# Editing a nanobody against a two-component system response regulator

The target is a two-component system response regulator: MFEKKPVVGCVKKTVLVVDDEPDILTTVSEILEMNDYIVFTARNGNECLEKLEDLTPDLILLDVMMPGITTKEILDEMDQDEKLEKTKVIFLTAVGLTEAEKEHLLARKHVVDFIQKPFDVDDLIKRIKSAVG

The starting binder is a nanobody, numbered sequentially along its chain: QVQLQESGGGLVQPGGSLRLSCAASGSISGFSKIGWYRQVPGKERELVATILVSGSTVFADSARGRFTISRGNAKNTVYLQMNNLKPEDTAVYYCWSGDLDDLGEETWGQGTQVTVSS

Modelled complex:
Amino acid sequence: MFEKKPVVGCVKKTVLVVDDEPDILTTVSEILEMNDYIVFTARNGNECLEKLEDLTPDLILLDVMMPGITTKEILDEMDQDEKLEKTKVIFLTAVGLTEAEKEHLLARKHVVDFIQKPFDVDDLIKRIKSAVG
Amino acid sequence: QVQLQESGGGLVQPGGSLRLSCAASGSISGFSKIGWYRQVPGKERELVATILVSGSTVFADSARGRFTISRGNAKNTVYLQMNNLKPEDTAVYYCWSGDLDDLGEETWGQGTQVTVSS
């Protein structure tokens, strides 16, 4: 076969989608793949952390209201891991965040945006492109 | 090496208005967040308002309803419009940004004094 050269400036971005709702994982994955993103999924915080041991995504879409390991714990682990220093986080949540809650999360360097479910597909893609291209 | 320069601070009576400007040496489209913090002597800096990479805005409770934040036409300036100012708003106001490509990099302006006094 042949060895492909790396494509400068055209490398597909990798997105990890973390949500305990299977329909969200499936729908968001299909939308992102149609828009040329490489997609991985996790059903909870434990699975998210396990995948982050070997995966360095460009972006994590992170559900705020998951049972188990909290979003704070995930962000704390990311802060301690140098390979994840450029990984961005957008929160994807069914619950509207108050301005005070957004203020608290924005203090975390990885957090770049918030998206409330249900979402507009075009808005979702626009926000992801603003964060990672 | 992005630089931020604030202007527009000063002395104003209670109920008055001020407009702060923050000029970036480069395009603000490269920031993950850009906005304003303020600091009263002896206290930690606190968020006032910020614009996210998507254009969405976030305000602290103390600013909501009285302050607005916007981008300038040149895409390298951010404004904080402060209305109905109160003595409690007296502080040094700092423009602040996070780098979209290097999330650990923060840039702070030099600060501009706002004094609200009767």

All structures and effects on binding described here are computed, and none has been tested by experiment.

## D101N

Does D101N make the binder–target association less stable? Yes, it is predicted to become far less stable, so the starting design remains the parent, the best design so far. In the binder's CDR3, Asp101 only grazes target Lys86 and Lys88, yet the mutant cannot be placed reliably on the target. Asparagine keeps the size but loses the charge, which suggests that attraction to these lysines matters even without close contact.

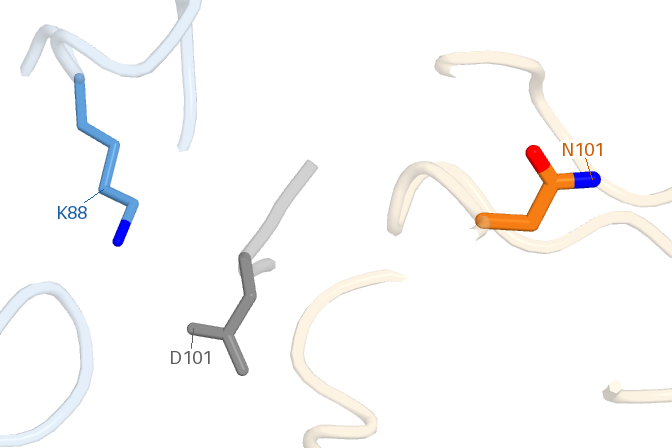
D101N is overlaid on the parent's pose near target Lys88, with the old side chain gray, the new one orange and the target blue. Throughout, dashed lines are the polar contacts of just the one model drawn; the text goes by what most predictions agree on, which may be fewer bonds.

## F59M, L100F and D101W

Is binding preserved in the F59M, L100F, D101W mutant? No, predicted binding is greatly reduced, and the parent stays. The backbone of binder Phe59 in CDR2 hydrogen-bonds to target Glu99, while binder Leu100 in CDR3 rests against target Lys88. The mutant has no dependable pose. Added aromatic bulk and the loss of Asp101's charge are plausible causes, but their effects cannot be separated.

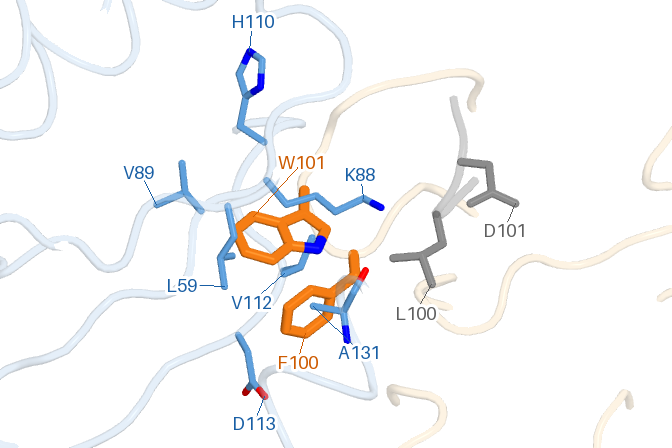
L100F and D101W are overlaid on the parent's pose, with target residues including Lys88, His110 and Val112.

## S54N

Is S54N likely to strengthen binding? No, it is predicted to weaken it severely, and the edit is dropped. Binder Ser54 in CDR2 hydrogen-bonds to target Asp113 and Arg127 and lies against the arginine. With asparagine, no convincing complex emerges. The larger amide may not fit where a short hydroxyl reaches both partners.

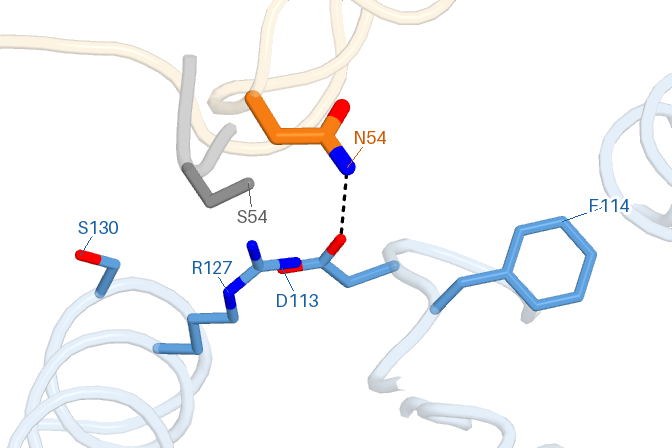
S54N is shown with target Asp113, Phe114, Arg127 and Ser130.

## K33Q

Which better describes the K33Q mutant: a stronger binder than the parent, or a weaker one? A much weaker one, by prediction, so the lysine stays. Binder Lys33 in CDR1 hydrogen-bonds to the backbone of target Leu106, Arg108 and Val111, where a helix gives way to a loop. The mutant's placement is uncertain. Backbone carbonyls at a helix end suit a positive charge, which the shorter, neutral glutamine probably cannot replace.

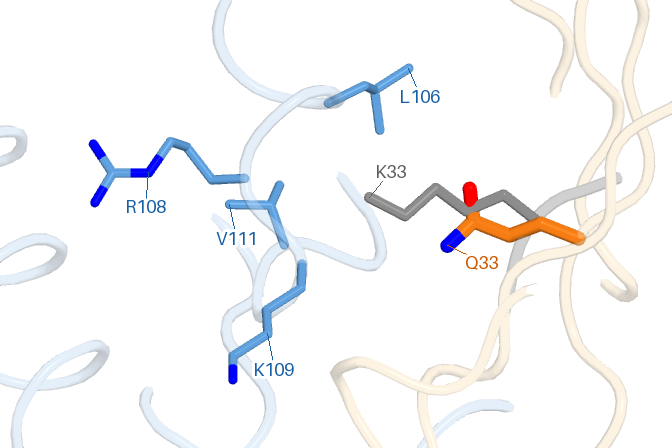
K33Q is overlaid on the parent's pose beside target Leu106, Arg108, Lys109 and Val111.

## L100P

Does L100P impair binding to the target? Yes, modelled binding is badly impaired, and the parent is kept. Binder Leu100 lies against target Lys88 and hydrogen-bonds to it through its own backbone. The mutant yields no trustworthy pose. Proline restricts the backbone and offers less nonpolar reach, so it could disturb both interactions.

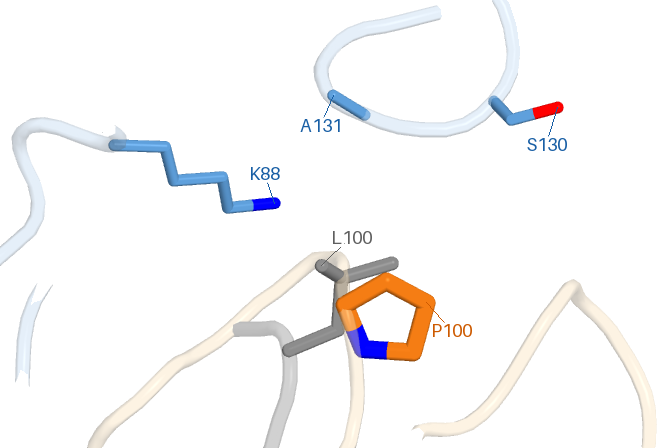
L100P is shown with target Lys88, Ser130 and Ala131.

## G104Q

Is G104Q worth making? Not for binding, as little change is expected, and the edit is not carried forward. Binder Gly104 in CDR3 just brushes target Lys109. Glutamine lies against that lysine and hydrogen-bonds to it, and binder Val53 gains contact with target Val112. The cost of ordering and desolvating a flexible polar side chain may cancel these gains.

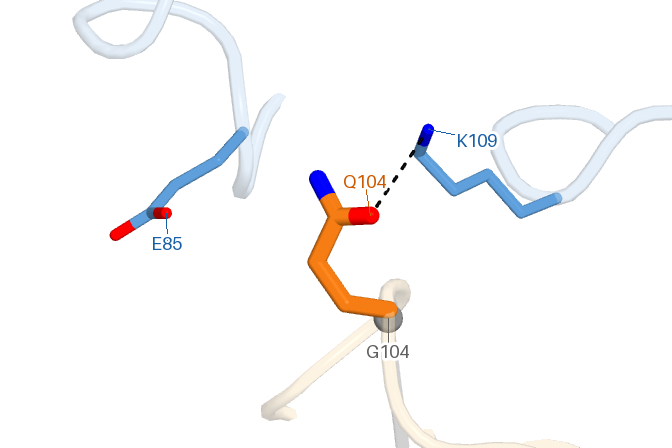
G104Q is shown with target Glu85 and Lys109.

## S56A

Does S56A make the association less stable? Yes, computed stability falls sharply, so the parent stands. Binder Ser56 in CDR2 hydrogen-bonds to target Arg127, whereas the mutant finds no well-defined pose. Alanine removes only the hydroxyl, suggesting that this position needs a side chain able to form hydrogen bonds.

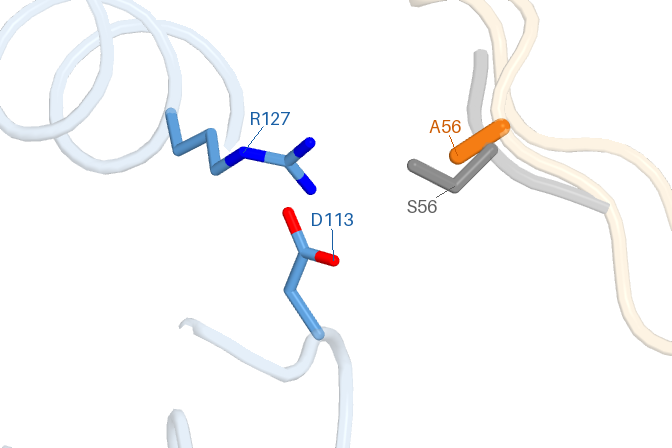
S56A is overlaid on the parent's pose near target Asp113 and Arg127.

## L52M, F59L and L100P

Is binding preserved with L52M, F59L and L100P together? No, it is predicted to drop steeply, and none is kept. In the parent, Leu52 of CDR2 nestles against target Leu106, Asp113 and Phe114, while the Phe59 and Leu100 backbones bond to target Glu99 and Lys88, respectively. The mutant cannot be positioned with confidence. L100P is very damaging alone and could account for this, so the other edits cannot be judged.

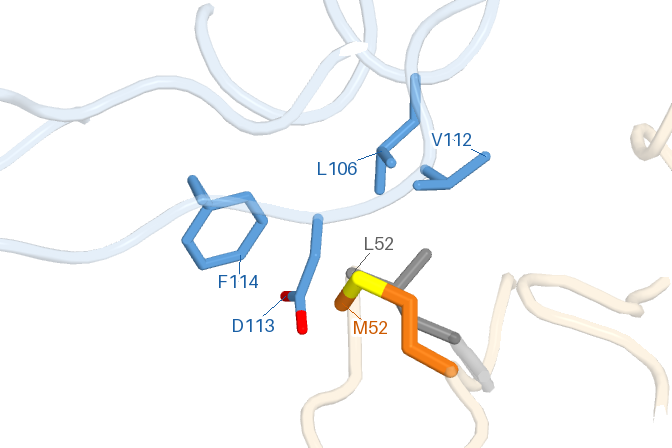
L52M is shown with target Leu106, Val112, Asp113 and Phe114.

## G30S, S56N and G98R

Are G30S, S56N and G98R likely to strengthen binding? Yes, a gain is predicted, and this mutant becomes the parent. Binder Asn56 keeps serine's hydrogen bond to target Arg127 and adds bonds to Asp113 and the Phe114 backbone. In CDR3, Arg98 leans on target Lys109, where glycine had no lasting contact, and binder Asp101 gains a salt bridge with target Lys88. Position 30 in CDR1 has no steady partner before or after. An amide that both donates and accepts hydrogen bonds seems well suited to position 56, but no single edit can take the credit.

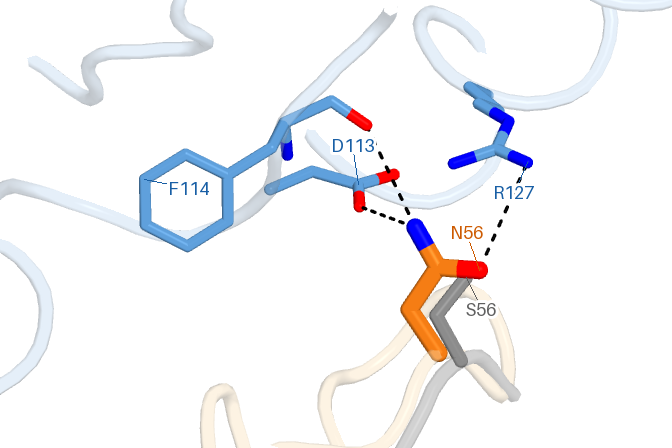
S56N is shown with target Asp113, Phe114 and Arg127.

## D101E

Is the D101E mutant a stronger binder than the parent, or a weaker one? It is modelled as stronger and becomes the new parent. Binder Asp101 forms a salt bridge with target Lys88, whereas Glu101 only skims Lys86 and Lys88, so the contacts do not explain the gain. Unlike asparagine, glutamate does retain a negative charge near these lysines.

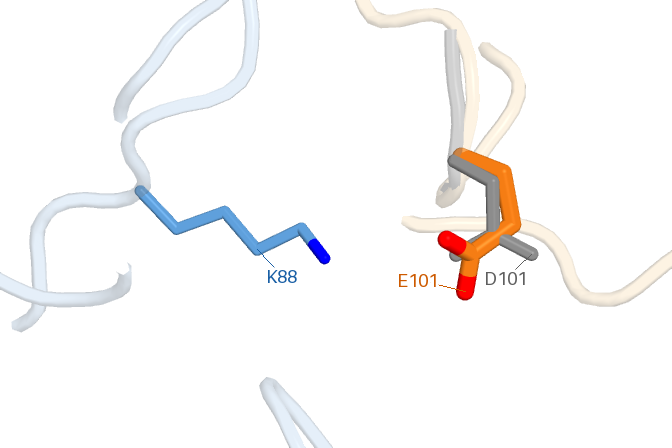
D101E is shown with target Lys88.

## G104S

Does G104S impair binding? No, it improves predicted binding and is carried forward. Binder Gly104 hardly meets target Lys109, while Ser104 settles against target Glu85. Binder Lys33 trades its bond to the target's Val111 backbone for one to Ala107. Target Val112 gains contact with binder Leu52, and its backbone bonds to binder Ser54. Meanwhile, binder Leu47 and Val53 lose their packing against target Glu103 and Ser130, respectively. Since glutamine was neutral in an earlier parent, the benefit may come from a small side chain subtly reseating the interface.

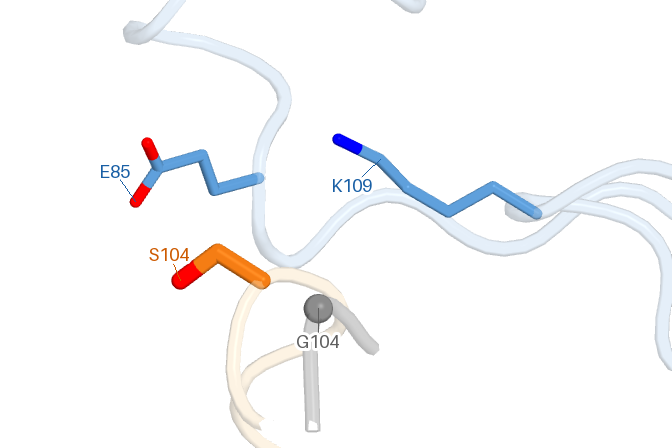
G104S is shown with target Glu85 and Lys109.

## E105V

Is E105V worth making? Probably, yes: a gain in binding is predicted, and the mutant takes over as parent. Neither glutamate nor valine at this CDR3 position touches the target consistently, so direct contacts offer no explanation. Removing a charge from an acidic loop might favor its bound shape, but that is conjecture.

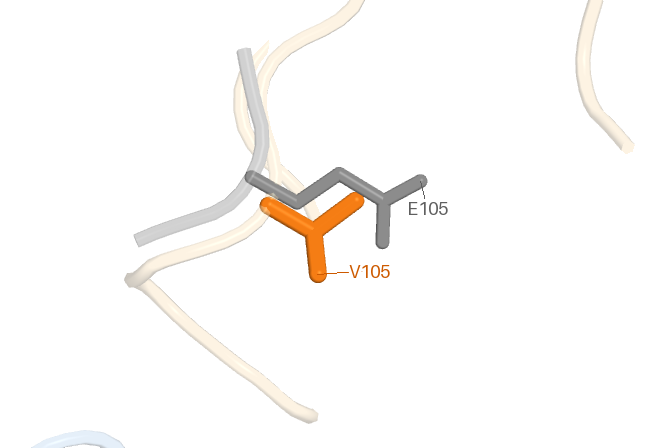
E105V is shown with no target residue close enough to be drawn.

## R98T

Does R98T make the association less stable? Yes, it is expected to be less stable, so the arginine stays. Binder Arg98 lies against target Lys109 despite their like charges, whereas Thr98 has no steady partner. Binder Lys33 shifts its bond from the target's Ala107 backbone back to Val111, binder Val58 loses contact with Ala107, and binder Leu103 loses its backbone bond to target Glu85. The long side chain's packing appears to outweigh the repulsion.

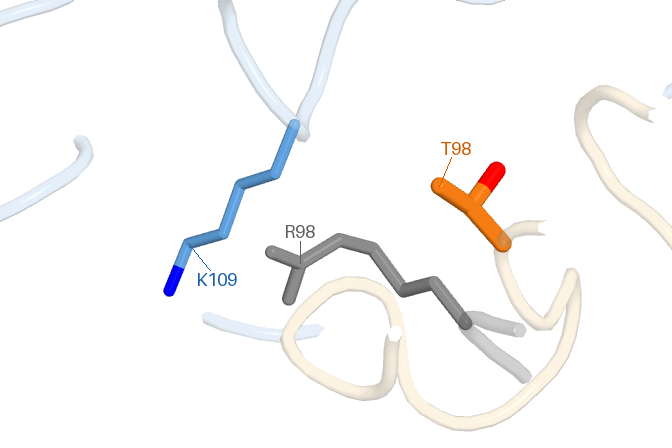
R98T is shown with target Lys109.

## N56K

Is binding preserved in the N56K mutant? Yes, it is predicted to be essentially unchanged, and the parent is retained. In this parent, Asn56 touches target Leu106 and hydrogen-bonds to Asp113. Lysine keeps the Leu106 contact, forms a salt bridge with Asp113 and bonds to the target's Phe114 backbone, while binder Val53 gains contact with target Val112. The new positive charge also sits near target Arg127, which may offset these gains.

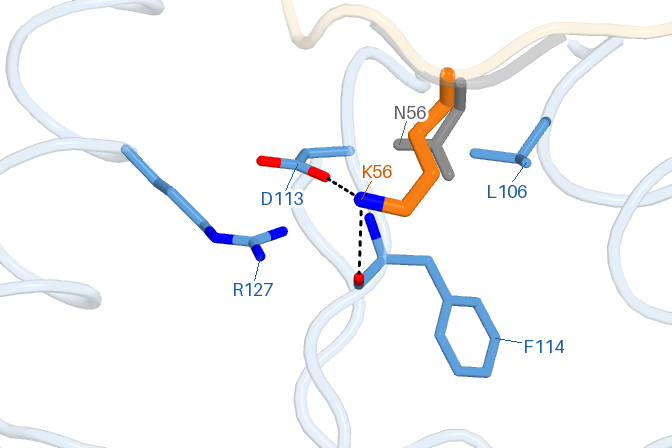
N56K is shown with target Leu106, Asp113, Phe114 and Arg127.

## L52F, T57P and D102G

Are L52F, T57P and D102G likely to strengthen binding? No, they are predicted to weaken it and are set aside. Binder Phe52 keeps leucine's contacts with target Leu106 and Val112 and adds Asp113 and Phe114. Also in CDR2, Pro57 grazes target Phe114 instead of Glu103 and Leu106. In CDR3, Gly102 removes a like charge near target Glu85 and makes no lasting contact.

Binder Ser32 gains contact with target Val112, and binder Lys33 regains its bond to the Val111 backbone. Binder Ser54 bonds to target Asp113 but loses its packing there and its bond to the Val112 backbone, while binder Asn56 leaves target Leu106. Added bulk or altered loop flexibility may cost more than the new contacts return, though no edit can be singled out.

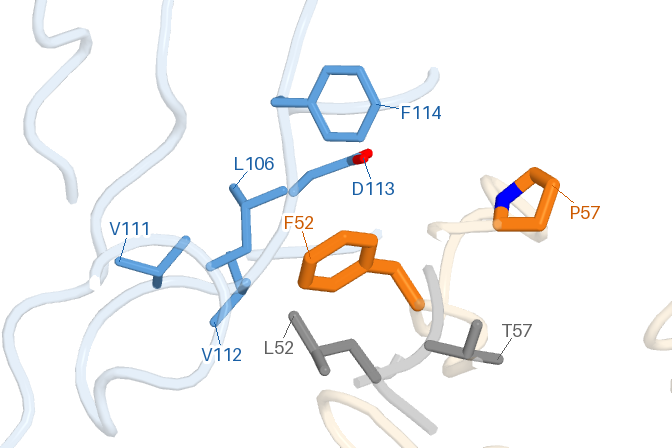
L52F and T57P are shown with target Leu106, Val111, Val112, Asp113 and Phe114.

## The resulting design and what the target wants

The best design carries G30S, S56N, G98R, D101E, G104S and E105V. It has a confidently modelled interface and is predicted to bind far better than the start.

Its sequence is: QVQLQESGGGLVQPGGSLRLSCAASGSISSFSKIGWYRQVPGKERELVATILVSGNTVFADSARGRFTISRGNAKNTVYLQMNNLKPEDTAVYYCWSRDLEDLSVETWGQGTQVTVSS

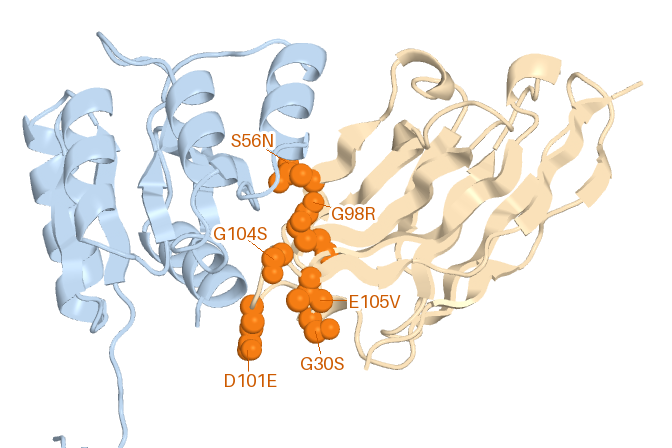
The whole final complex is shown with the target pale blue, the binder pale orange and the side chains that differ from the start as orange spheres.

The predictions favor a binder with Lys33 bonding to the target backbone from Leu106 to Arg108. In CDR2, aliphatic Leu52 and Val58 cover the nonpolar patch of target Leu106, Ala107 and Val112. Near target Asp113, the binder does best with a small serine at 54 and a hydrogen-bonding side chain at 56, where asparagine and lysine fare alike. Framework Arg64 adds a salt bridge to target Glu103, though no edit tests it.

In CDR3, the predictions favor the long Arg98 against target Lys109, Leu100 against target Lys88, and an acidic residue at 101, preferably glutamate. Binder Leu103 and the small Ser104 lie against target Glu85, and valine is preferred to glutamate at binder position 105 for reasons the contacts do not reveal.

They argue against neutralizing binder positions 33 or 101, enlarging 54 to asparagine, removing the polar group at 56, shortening 98 to threonine, or placing proline at 100. Extra contacts alone do not ensure stronger predicted binding.